The target is an HTH domain-containing protein from Sphingobacteriaceae, and the sequence may be just one domain of it.

Target: MRSKINLYESLDYLISSSSTGTRKELANKFGVSERTISRYLEMMNENGAAIRYNRLKRSFCYQKPGRFIVALEFRPSI

Starting antibody Fv (HC is the heavy chain, LC the light; each is numbered sequentially): VH: QVQLQQSGAELVRPGASVTLSCKASGYEFTDYNIHWVKQTPVHGLEWIGTIFPFFDKAAYNQKFKGKAILTAGKSSSTAYMELRSLTSEDSAVYYCTGYIPSEAYWGQGTLVTVSA VL: DVVMTQTPLSLPVSLGDQASISCRSSQSLLYYNNIYFLHWYLQKPGQSPNLLIYKASNRASGVPDRFSGSGSGTDFTLKISRVEAEDLGVYFCSQVLQYPFTFGGGTKLEIK

In silico complex, binder last:
Amino acid sequence: MRSKINLYESLDYLISSSSTGTRKELANKFGVSERTISRYLEMMNENGAAIRYNRLKRSFCYQKPGRFIVALEFRPSI
Amino acid sequence: QVQLQQSGAELVRPGASVTLSCKASGYEFTDYNIHWVKQTPVHGLEWIGTIFPFFDKAAYNQKFKGKAILTAGKSSSTAYMELRSLTSEDSAVYYCTGYIPSEAYWGQGTLVTVSA
Amino acid sequence: DVVMTQTPLSLPVSLGDQASISCRSSQSLLYYNNIYFLHWYLQKPGQSPNLLIYKASNRASGVPDRFSGSGSGTDFTLKISRVEAEDLGVYFCSQVLQYPFTFGGGTKLEIK
């Protein structure tokens, strides 16, 4: 069973490495609904993560360099 | 039923600080962000920042960094915004709002008046 | 910052008219597939803003079907097929994709 914290950490890793796939593929990977994936991604964006889907990479990606630390604040790379 | 209930109007002097509150009910408070919005006739509606009670962490519009401090009390299901070093430009109506889960809920607004 | 530009600033109408309000963003609001993080709000006099349309085209709960949203990319439209007295107030668009989130300047719908 994944905790809510582990889900956010796994999303951050996959987003930062451009390896999420589609929303459906993420939902399948984590064993949750697509609505749940959307909620988590939207919550990250509400806190400044600036995530968009990139069709060429087939991944959700941060629009600026950085990582989403366990805290909700997006921390851009120096 | 989801409700966001804001604290009452504030009349404050320049240079002081004030803390506004937004009490949430009808949902799991820690699961959703609370946003703060400023409204003035001159600037219209402006997003100030966002608190995520689950992580007790806030994000800010750069314009409001240093002016606003967002916190949350999990046990009281209440979000707080402190406005520091008040000037007449801080006179506004302030709203809290959130998407819970797909519906938008808004507080009734808190009028802050800064006068000498 | 993403600049949101609304036109017109004021829209006088007669009851029963169709009304159309434009919102343009300085950059694309595309999030995923055909999902655009553009919301429409109505603020009636003396009230908080209320959500009308979310993600460009989806009516919020309890919003009459005379309200519709459309658009993509940077260009979005709110239409009211038959204006009623309860529809009067100021309409705002807002992008909620990229921080800082931003609002349009508003469009006042009023009886001429």

Every structure and every binding effect below is computed, not measured, and any of them could be wrong.

Trial 1 makes two CDR-H2 substitutions, HC F52W + HC K57R, and the pair is predicted to stabilize the complex by a large margin. In the starting design, HC Phe52 lies against target Met43 and Asn47, while HC Lys57 rests on target Ala71. Trp52 keeps both of its contacts and adds target Tyr8 and Phe68. Arg57 gives up Ala71 and hydrogen-bonds through its side chain to the backbone of target Ile69. The wider aromatic surface of Trp probably helps, though the trial can't separate the two changes. Both carry forward into the parent sequence.

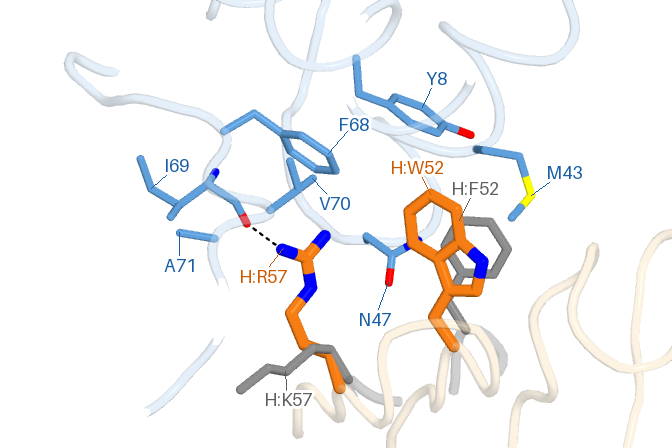
Close-up of HC F52W and HC K57R, with the old side chains gray, the new ones orange and target residues, including Tyr8, Met43, Asn47, Phe68 and Ile69, in blue. Throughout, dashed lines are the polar contacts of just the one model drawn; the text follows the consensus of the predictions, so the two can differ.

Trial 2 combines HC Y32M + HC T50R + HC Y99N + LC F37L. Predicted affinity is far lower, so the parent sequence stays as it is. In the parent, HC Thr50 lightly touches target Glu46 and Asn47, HC Tyr32 and HC Tyr99 also make only slight contacts, and LC Phe37 packs against target Glu42. The model doesn't place the variant reliably, so its new contacts can't be read. One possible reason is size: Arg is much bulkier than Thr, and its attraction to Glu46 may not pay for the space it needs.

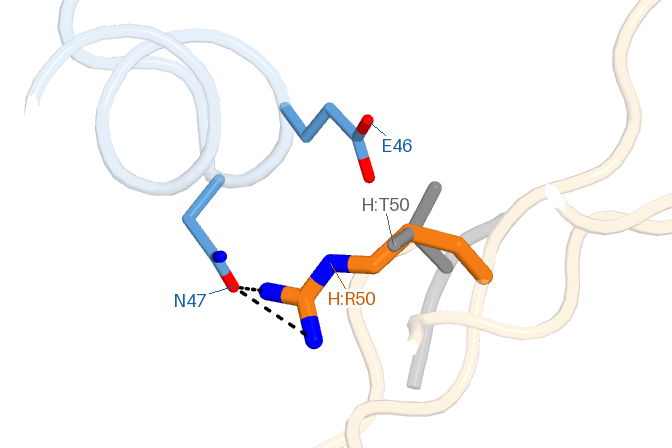
Close-up of HC T50R beside target Glu46 and Asn47.

Trial 3 tests HC W52F + HC R57K + HC E103L + LC Y99E, the first two being reversals of trial 1. The combination is computed to be strongly unfavorable and is dropped. HC Glu103 has no steady target contact to lose. LC Tyr99, in CDR-L3, has plenty: it lies over target Glu46, Asn47 and Gly48 and hydrogen-bonds to the backbone of Glu46 and Gly48. Again there is no trustworthy pose for the variant. Placing a negative Glu next to target Glu46 is a likely problem, but the two reversals may cost just as much.

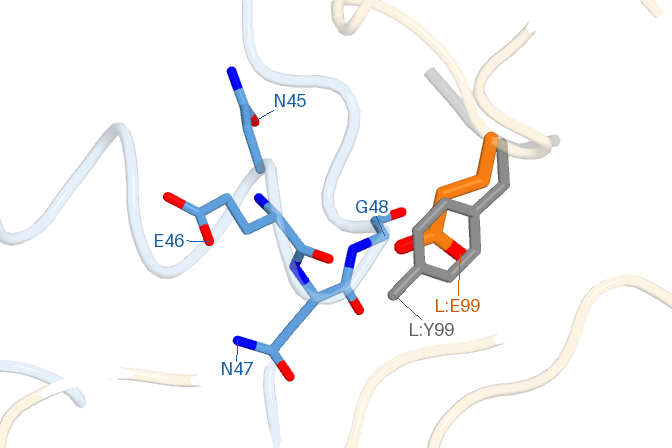
Close-up of LC Y99E, laid onto the earlier design's pose, with target Asn45, Glu46, Asn47 and Gly48.

Trial 4 pairs HC D56A + LC Y32N, and predicted binding is essentially unchanged. The parent sequence is kept. HC residue 56 only grazes target Arg75, whether it is Asp or Ala. In CDR-L1, LC Tyr32 packs against target Arg23, Tyr53 and Phe60; Asn32 still reaches Tyr53 and Phe60 but loses Arg23. LC Tyr99 also loses its hydrogen bond to the Gly48 backbone. The contacts alone would suggest a small penalty, and they don't explain why none is predicted.

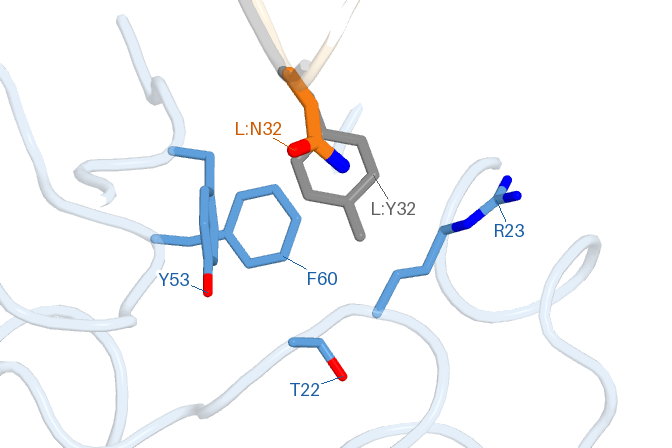
Close-up of LC Y32N with target Thr22, Arg23, Tyr53 and Phe60.

Trial 5 brings in HC N33H + HC F54L, and predicted affinity is lower. Neither substitution is kept. HC Asn33, in CDR-H1, touches target Met43 and hydrogen-bonds to Glu46 and Asn47. His33 packs against all three but keeps only the Glu46 hydrogen bond. Leu54 stays on target Met1, just as Phe54 did, and HC Arg57 picks up a hydrogen bond to Asn47. On paper that is a fair exchange, so the contacts don't account for the loss.

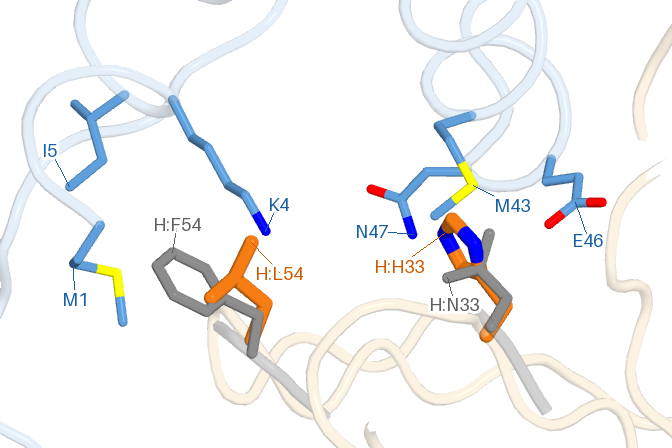
Close-up of HC N33H and HC F54L with target Met1, Lys4, Ile5, Met43, Glu46 and Asn47.

Trial 6 consists of HC D56E + LC F101T, which is predicted to destabilize the complex. The parent sequence remains in place. The longer Glu56 now forms a salt bridge with target Arg75, which Asp56 only brushed. On the other side of the ledger, LC Phe101 packs against target Glu46, and Thr101 has no steady target contact. HC Asn33 also trades its hydrogen bond to Glu46 for simple packing. The inference is that one new salt bridge doesn't make up for weaker contact around Glu46.

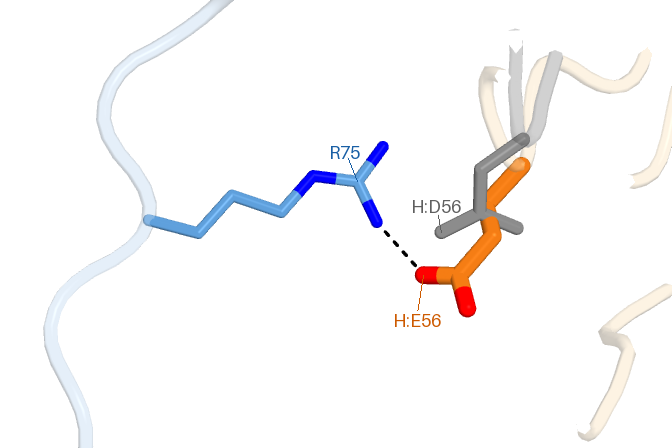
Close-up of HC D56E beside target Arg75.

Trial 7 changes four positions: HC F54D + HC D56R + LC Y32Q + LC K55E. Predicted binding is greatly reduced, and none of them is retained. In the parent, HC Phe54 covers target Met1, LC Tyr32 packs against Arg23, Tyr53 and Phe60, and LC Lys55 in CDR-L2 forms a salt bridge with target Glu42. The variant's own contacts are too uncertain to describe. K55E is an obvious suspect, since it replaces an attraction to Glu42 with like charges, but three other substitutions share the blame.

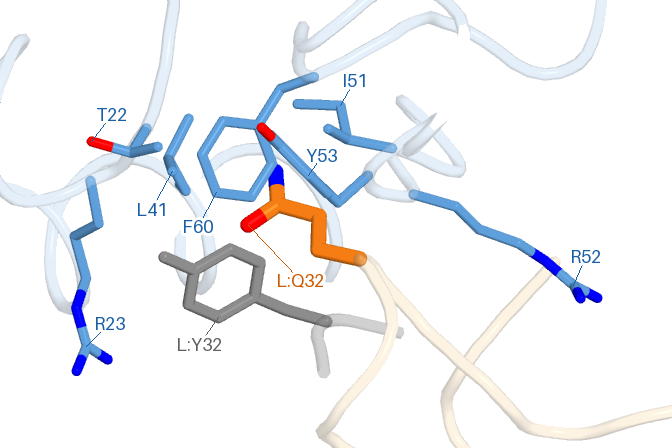
Close-up of LC Y32Q, laid onto the earlier design's pose, with target residues including Arg23, Arg52, Tyr53 and Phe60.

Trial 8 uses HC R57K + LC F101L. This pair is computed to be highly unfavorable, so the parent sequence keeps Arg57 and Phe101. The first hydrogen-bonds to the Ile69 backbone and the second packs against target Glu46. No dependable pose comes out for the variant. Lys keeps the positive charge of Arg but has fewer hydrogen-bonding groups, which may be part of the reason; Leu also removes an aromatic ring at LC 101, and the two effects can't be told apart.

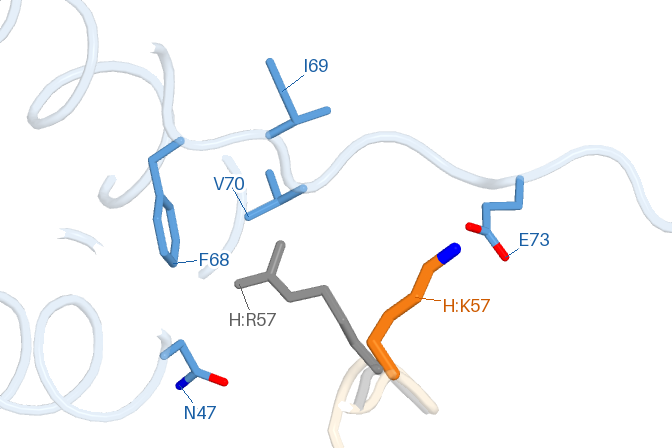
Close-up of HC R57K, laid onto the earlier design's pose, with target Asn47, Phe68, Ile69, Val70 and Glu73.

Trial 9 introduces HC F54Y + HC R57E + LC Y32N + LC F37Y, and predicted affinity is much lower. The parent sequence doesn't change. Before the substitutions, HC Phe54 sits on target Met1, HC Arg57 hydrogen-bonds to the Ile69 backbone, LC Tyr32 lies against Arg23, Tyr53 and Phe60, and LC Phe37 packs against Glu42. Their replacements have no reliable modelled contacts. Y32N looks a less likely culprit, having been close to neutral alongside D56A. R57E, which reverses the charge and removes the Arg, is a more plausible one.

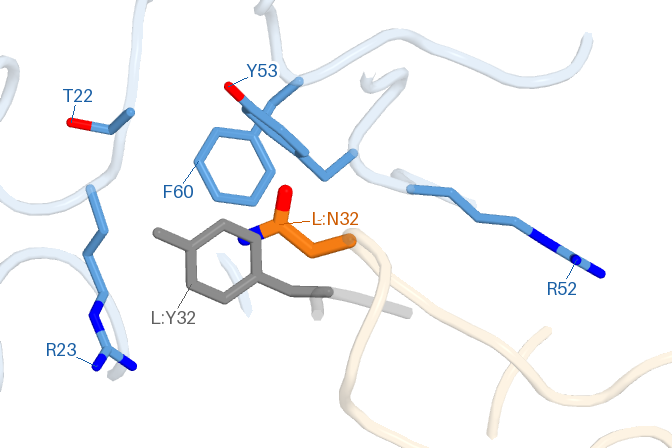
Close-up of LC Y32N, laid onto the earlier design's pose, with target Thr22, Arg23, Arg52, Tyr53 and Phe60.

Trial 10 makes two CDR-L1 substitutions, LC L30Y + LC I35N, and predicted binding is improved. LC Leu30 hydrogen-bonds through its own backbone to target Arg52. Tyr30 loses that bond and packs against target Tyr53 instead, while neighboring LC Tyr31 gains contact with Arg52. LC Ile35 only grazes Arg23, and Asn35 has no steady contact at all. The gain probably owes something to the added aromatic contact with Tyr53, but I35N isn't tested separately. Both substitutions join the parent sequence.

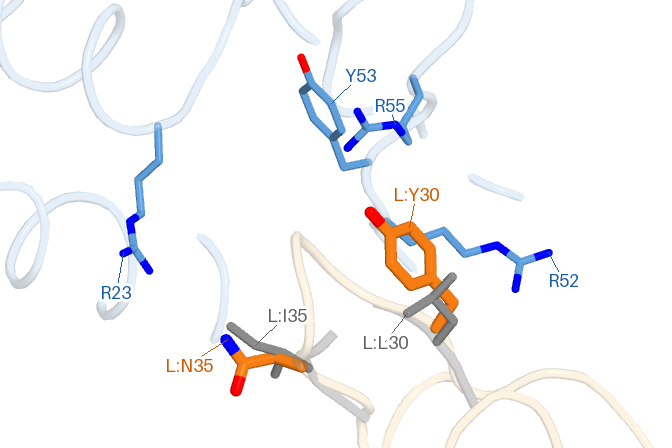
Close-up of LC L30Y and LC I35N with target Arg23, Arg52, Tyr53 and Arg55.

Trial 11 puts HC Y99F + LC Y99R together, two residues that share a number but sit on different chains. The complex is predicted to be strongly destabilized, and the parent sequence stands. HC Phe99, in CDR-H3, packs against target Glu46 more firmly than Tyr99 did. LC Arg99, however, keeps only Gly48 and loses the contacts with Glu46 and Asn47, along with both hydrogen bonds to the target backbone. Those losses are the likelier cause; Arg's positive charge doesn't yield a salt bridge with Glu46.

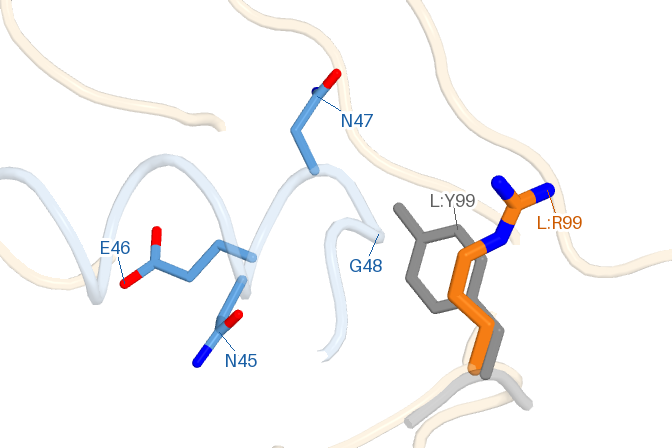
Close-up of LC Y99R with target Asn45, Glu46, Asn47 and Gly48.

Trial 12 joins HC D56E + HC Y99F + HC S102F + LC Y31F, and the set is predicted to stabilize the complex. HC Ser102 has a single hydrogen bond to target Arg35; Phe102 spreads over Arg35, Ser38, Arg39 and Glu42. LC Phe31 keeps Arg52, Phe60 and the backbone pairing with Tyr53, and adds Leu41 and Ile51. HC Phe99 settles on Glu46, and HC Glu56 merely grazes Arg75. Broader aromatic packing is the probable reason, though no one substitution can claim the gain. All four enter the parent sequence.

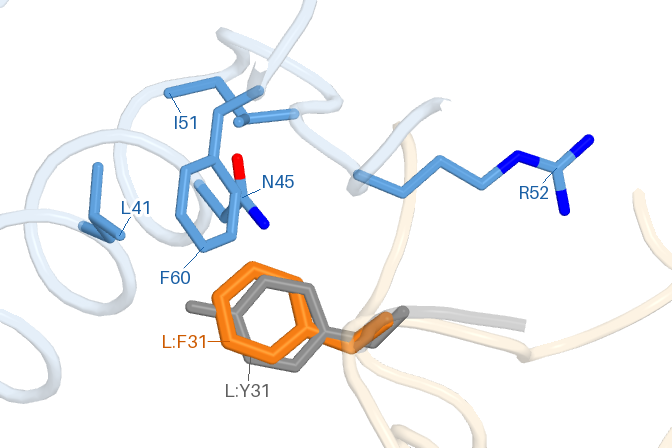
Close-up of LC Y31F with target Leu41, Asn45, Ile51, Arg52 and Phe60.

Trial 13 pairs two CDR-L3 substitutions, LC Q98E + LC Y99R. Predicted binding is reduced, so both are left out. LC Gln98 barely meets target Ala50, whereas Glu98 forms a salt bridge with target Arg52. LC Arg99 still touches Asn47 and Gly48 but loses Glu46 and the backbone hydrogen bonds. Several CDR-H3 contacts fade too: Phe99 with Glu46, Pro101 with Arg39 and Phe102 with Ser38. The new salt bridge apparently doesn't cover the loss of Tyr99's contacts.

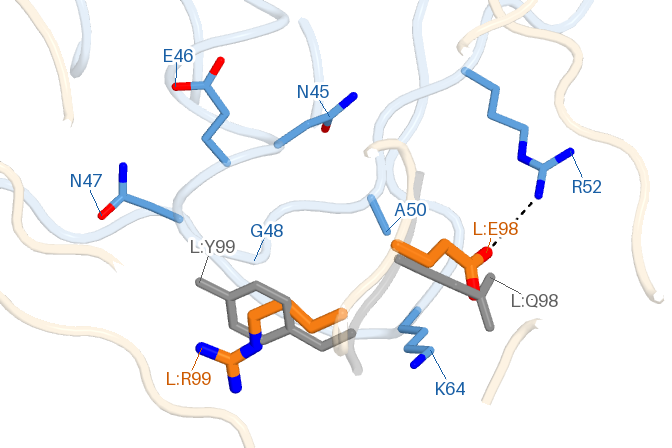
Close-up of LC Q98E and LC Y99R with target residues including Glu46, Asn47, Gly48, Ala50 and Arg52.

Trial 14 applies HC E56R + HC F102L, and it is computed to be unfavorable. The parent sequence holds. Arg56 places a positive charge close to target Arg75, which is also positive. Leu102 only skims Arg39 and Glu42, where Phe102 covered those two plus Arg35 and Ser38. HC Tyr32 also loses Arg39, and LC Phe31 loses Ile51. The smaller, non-aromatic Leu probably covers too little of this surface, though the like charges at Arg75 may contribute.

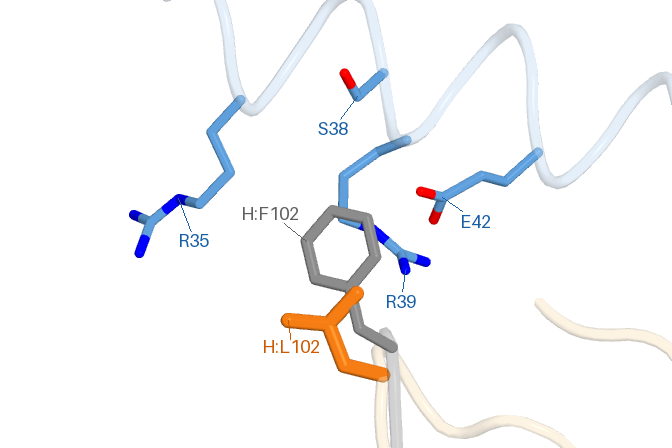
Close-up of HC F102L with target Arg35, Ser38, Arg39 and Glu42.

Trial 15 carries HC N33P + LC F101Y. The complex is predicted to be badly destabilized, and neither substitution survives. HC Asn33 touches Met43 and hydrogen-bonds to Glu46 and Asn47, and LC Phe101 packs against Glu46, so both positions work on the same target helix. The model can't settle on a pose for the variant. Pro has no polar side-chain group to replace Asn33's hydrogen bonds, which is a reasonable explanation, but F101Y can't be cleared.

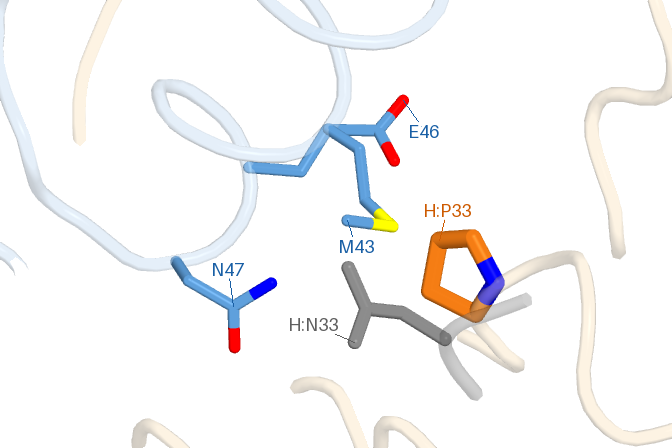
Close-up of HC N33P with target Met43, Glu46 and Asn47.

Trial 16 reverses two of the trial 12 substitutions, HC F102S + LC F31Y, and predicted affinity is lower. Both Phe residues therefore stay in the parent sequence. Ser102 has no steady contact, so the cover over Arg35, Ser38, Arg39 and Glu42 is gone. LC Tyr31 keeps Ile51, Arg52, Phe60 and its backbone pairing with Tyr53 but loses Leu41. LC Lys55 also stops packing against Glu42. Lost aromatic packing fits the result, and at least one of these two Phe residues seems to matter.

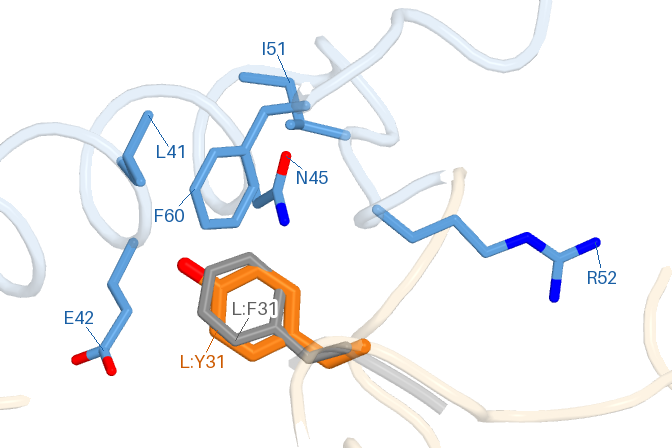
Close-up of LC F31Y with target Leu41, Glu42, Asn45, Ile51, Arg52 and Phe60.

Trial 17 combines HC E56G + HC R57K + LC Y30L + LC F31Y, and predicted binding falls sharply. The parent sequence is unchanged. Neither Gly56 nor Lys57 keeps a steady target contact, so the hydrogen bond to Ile69 disappears. LC Leu30 only brushes Arg52, having left Tyr53, and LC Tyr31 retains Phe60 and the Tyr53 backbone pairing but not Leu41, Ile51 or Arg52. CDR-H3 loosens as well. Small gains by HC Phe54 on Ile5 and LC Leu97 on Arg52 evidently don't compensate for so many losses.

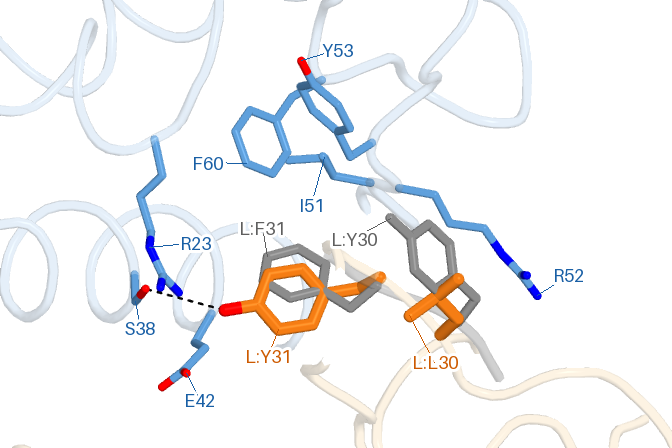
Close-up of LC Y30L and LC F31Y with target residues including Arg23, Ile51, Arg52, Tyr53 and Phe60.

Trial 18 tries HC F55H + LC Y32L, and it is predicted to destabilize the complex severely. It is not adopted. HC Phe55 packs against target Ile5 and Val70; His55 merely skims Val70 and Ala71. LC Leu32 still touches Arg23 and Phe60 but loses Tyr53 and the side-chain hydrogen bond to the Arg23 backbone. HC Arg57 also loses its bond to Ile69. The more polar His is probably a poor match for the greasy Ile5 and Val70 surface, with Y32L adding its own losses.

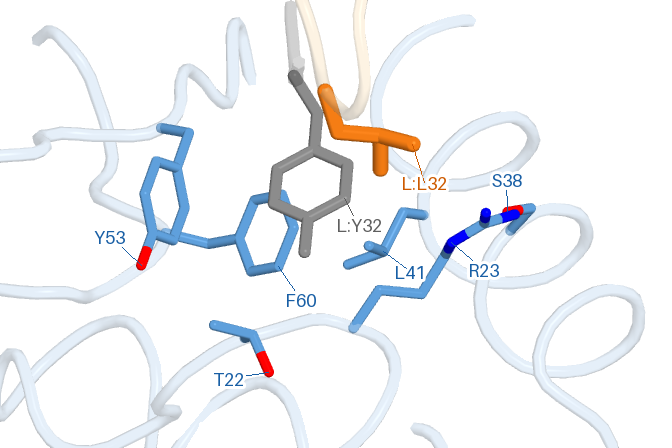
Close-up of LC Y32L with target residues including Arg23, Leu41, Tyr53 and Phe60.

The best design overall is thus the parent sequence set in trial 12, which carries the substitutions from trials 1, 10 and 12 and has a much higher predicted affinity than the start: VH: QVQLQQSGAELVRPGASVTLSCKASGYEFTDYNIHWVKQTPVHGLEWIGTIWPFFERAAYNQKFKGKAILTAGKSSSTAYMELRSLTSEDSAVYYCTGFIPFEAYWGQGTLVTVSA VL: DVVMTQTPLSLPVSLGDQASISCRSSQSLYFYNNNYFLHWYLQKPGQSPNLLIYKASNRASGVPDRFSGSGSGTDFTLKISRVEAEDLGVYFCSQVLQYPFTFGGGTKLEIK

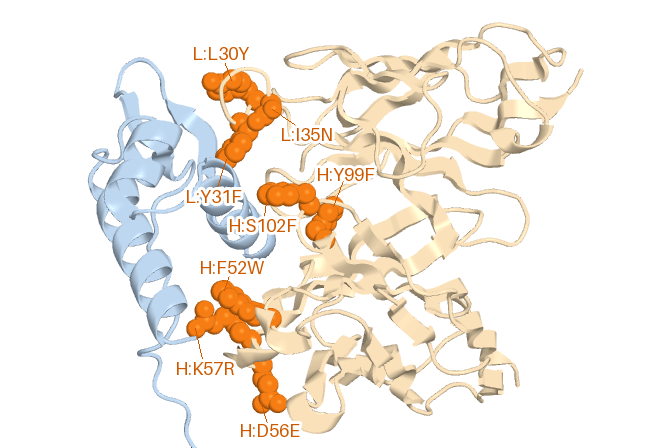
The whole final complex, with the target pale blue, the binder pale orange and the side chains that differ from the start shown as orange spheres.

So what does this target want? The predictions favor broad aromatic side chains across a mixed greasy and charged surface. On HC, that means Trp52 over Tyr8, Met43, Asn47 and Phe68, Phe55 on Ile5 and Val70, and Phe102 across Arg35, Ser38, Arg39 and Glu42. On LC, it means Tyr30, Phe31 and Tyr32 around Arg52, Tyr53 and Phe60, although Y32N was about neutral in one pairing.

A few positions need particular polar groups. HC Asn33 and LC Tyr99 hydrogen-bond around Glu46, and every replacement tried at either one came with a worse prediction. HC Arg57 looks better than Lys or Glu, and LC Lys55 suits the negative Glu42. LC Phe101 also looks worth keeping, as Thr, Leu and Tyr all came with losses.

Avoid shrinking the aromatic residues, putting a negative charge beside Glu46 or Glu42, or counting on a new salt bridge at the edge to rescue lost packing. HC 56 is the least settled position: Glu appears in both a better and a worse combination, and Ala in a neutral one. Nearly all of these lessons come from substitutions made together, so single-substitution tests would be the natural way to firm them up.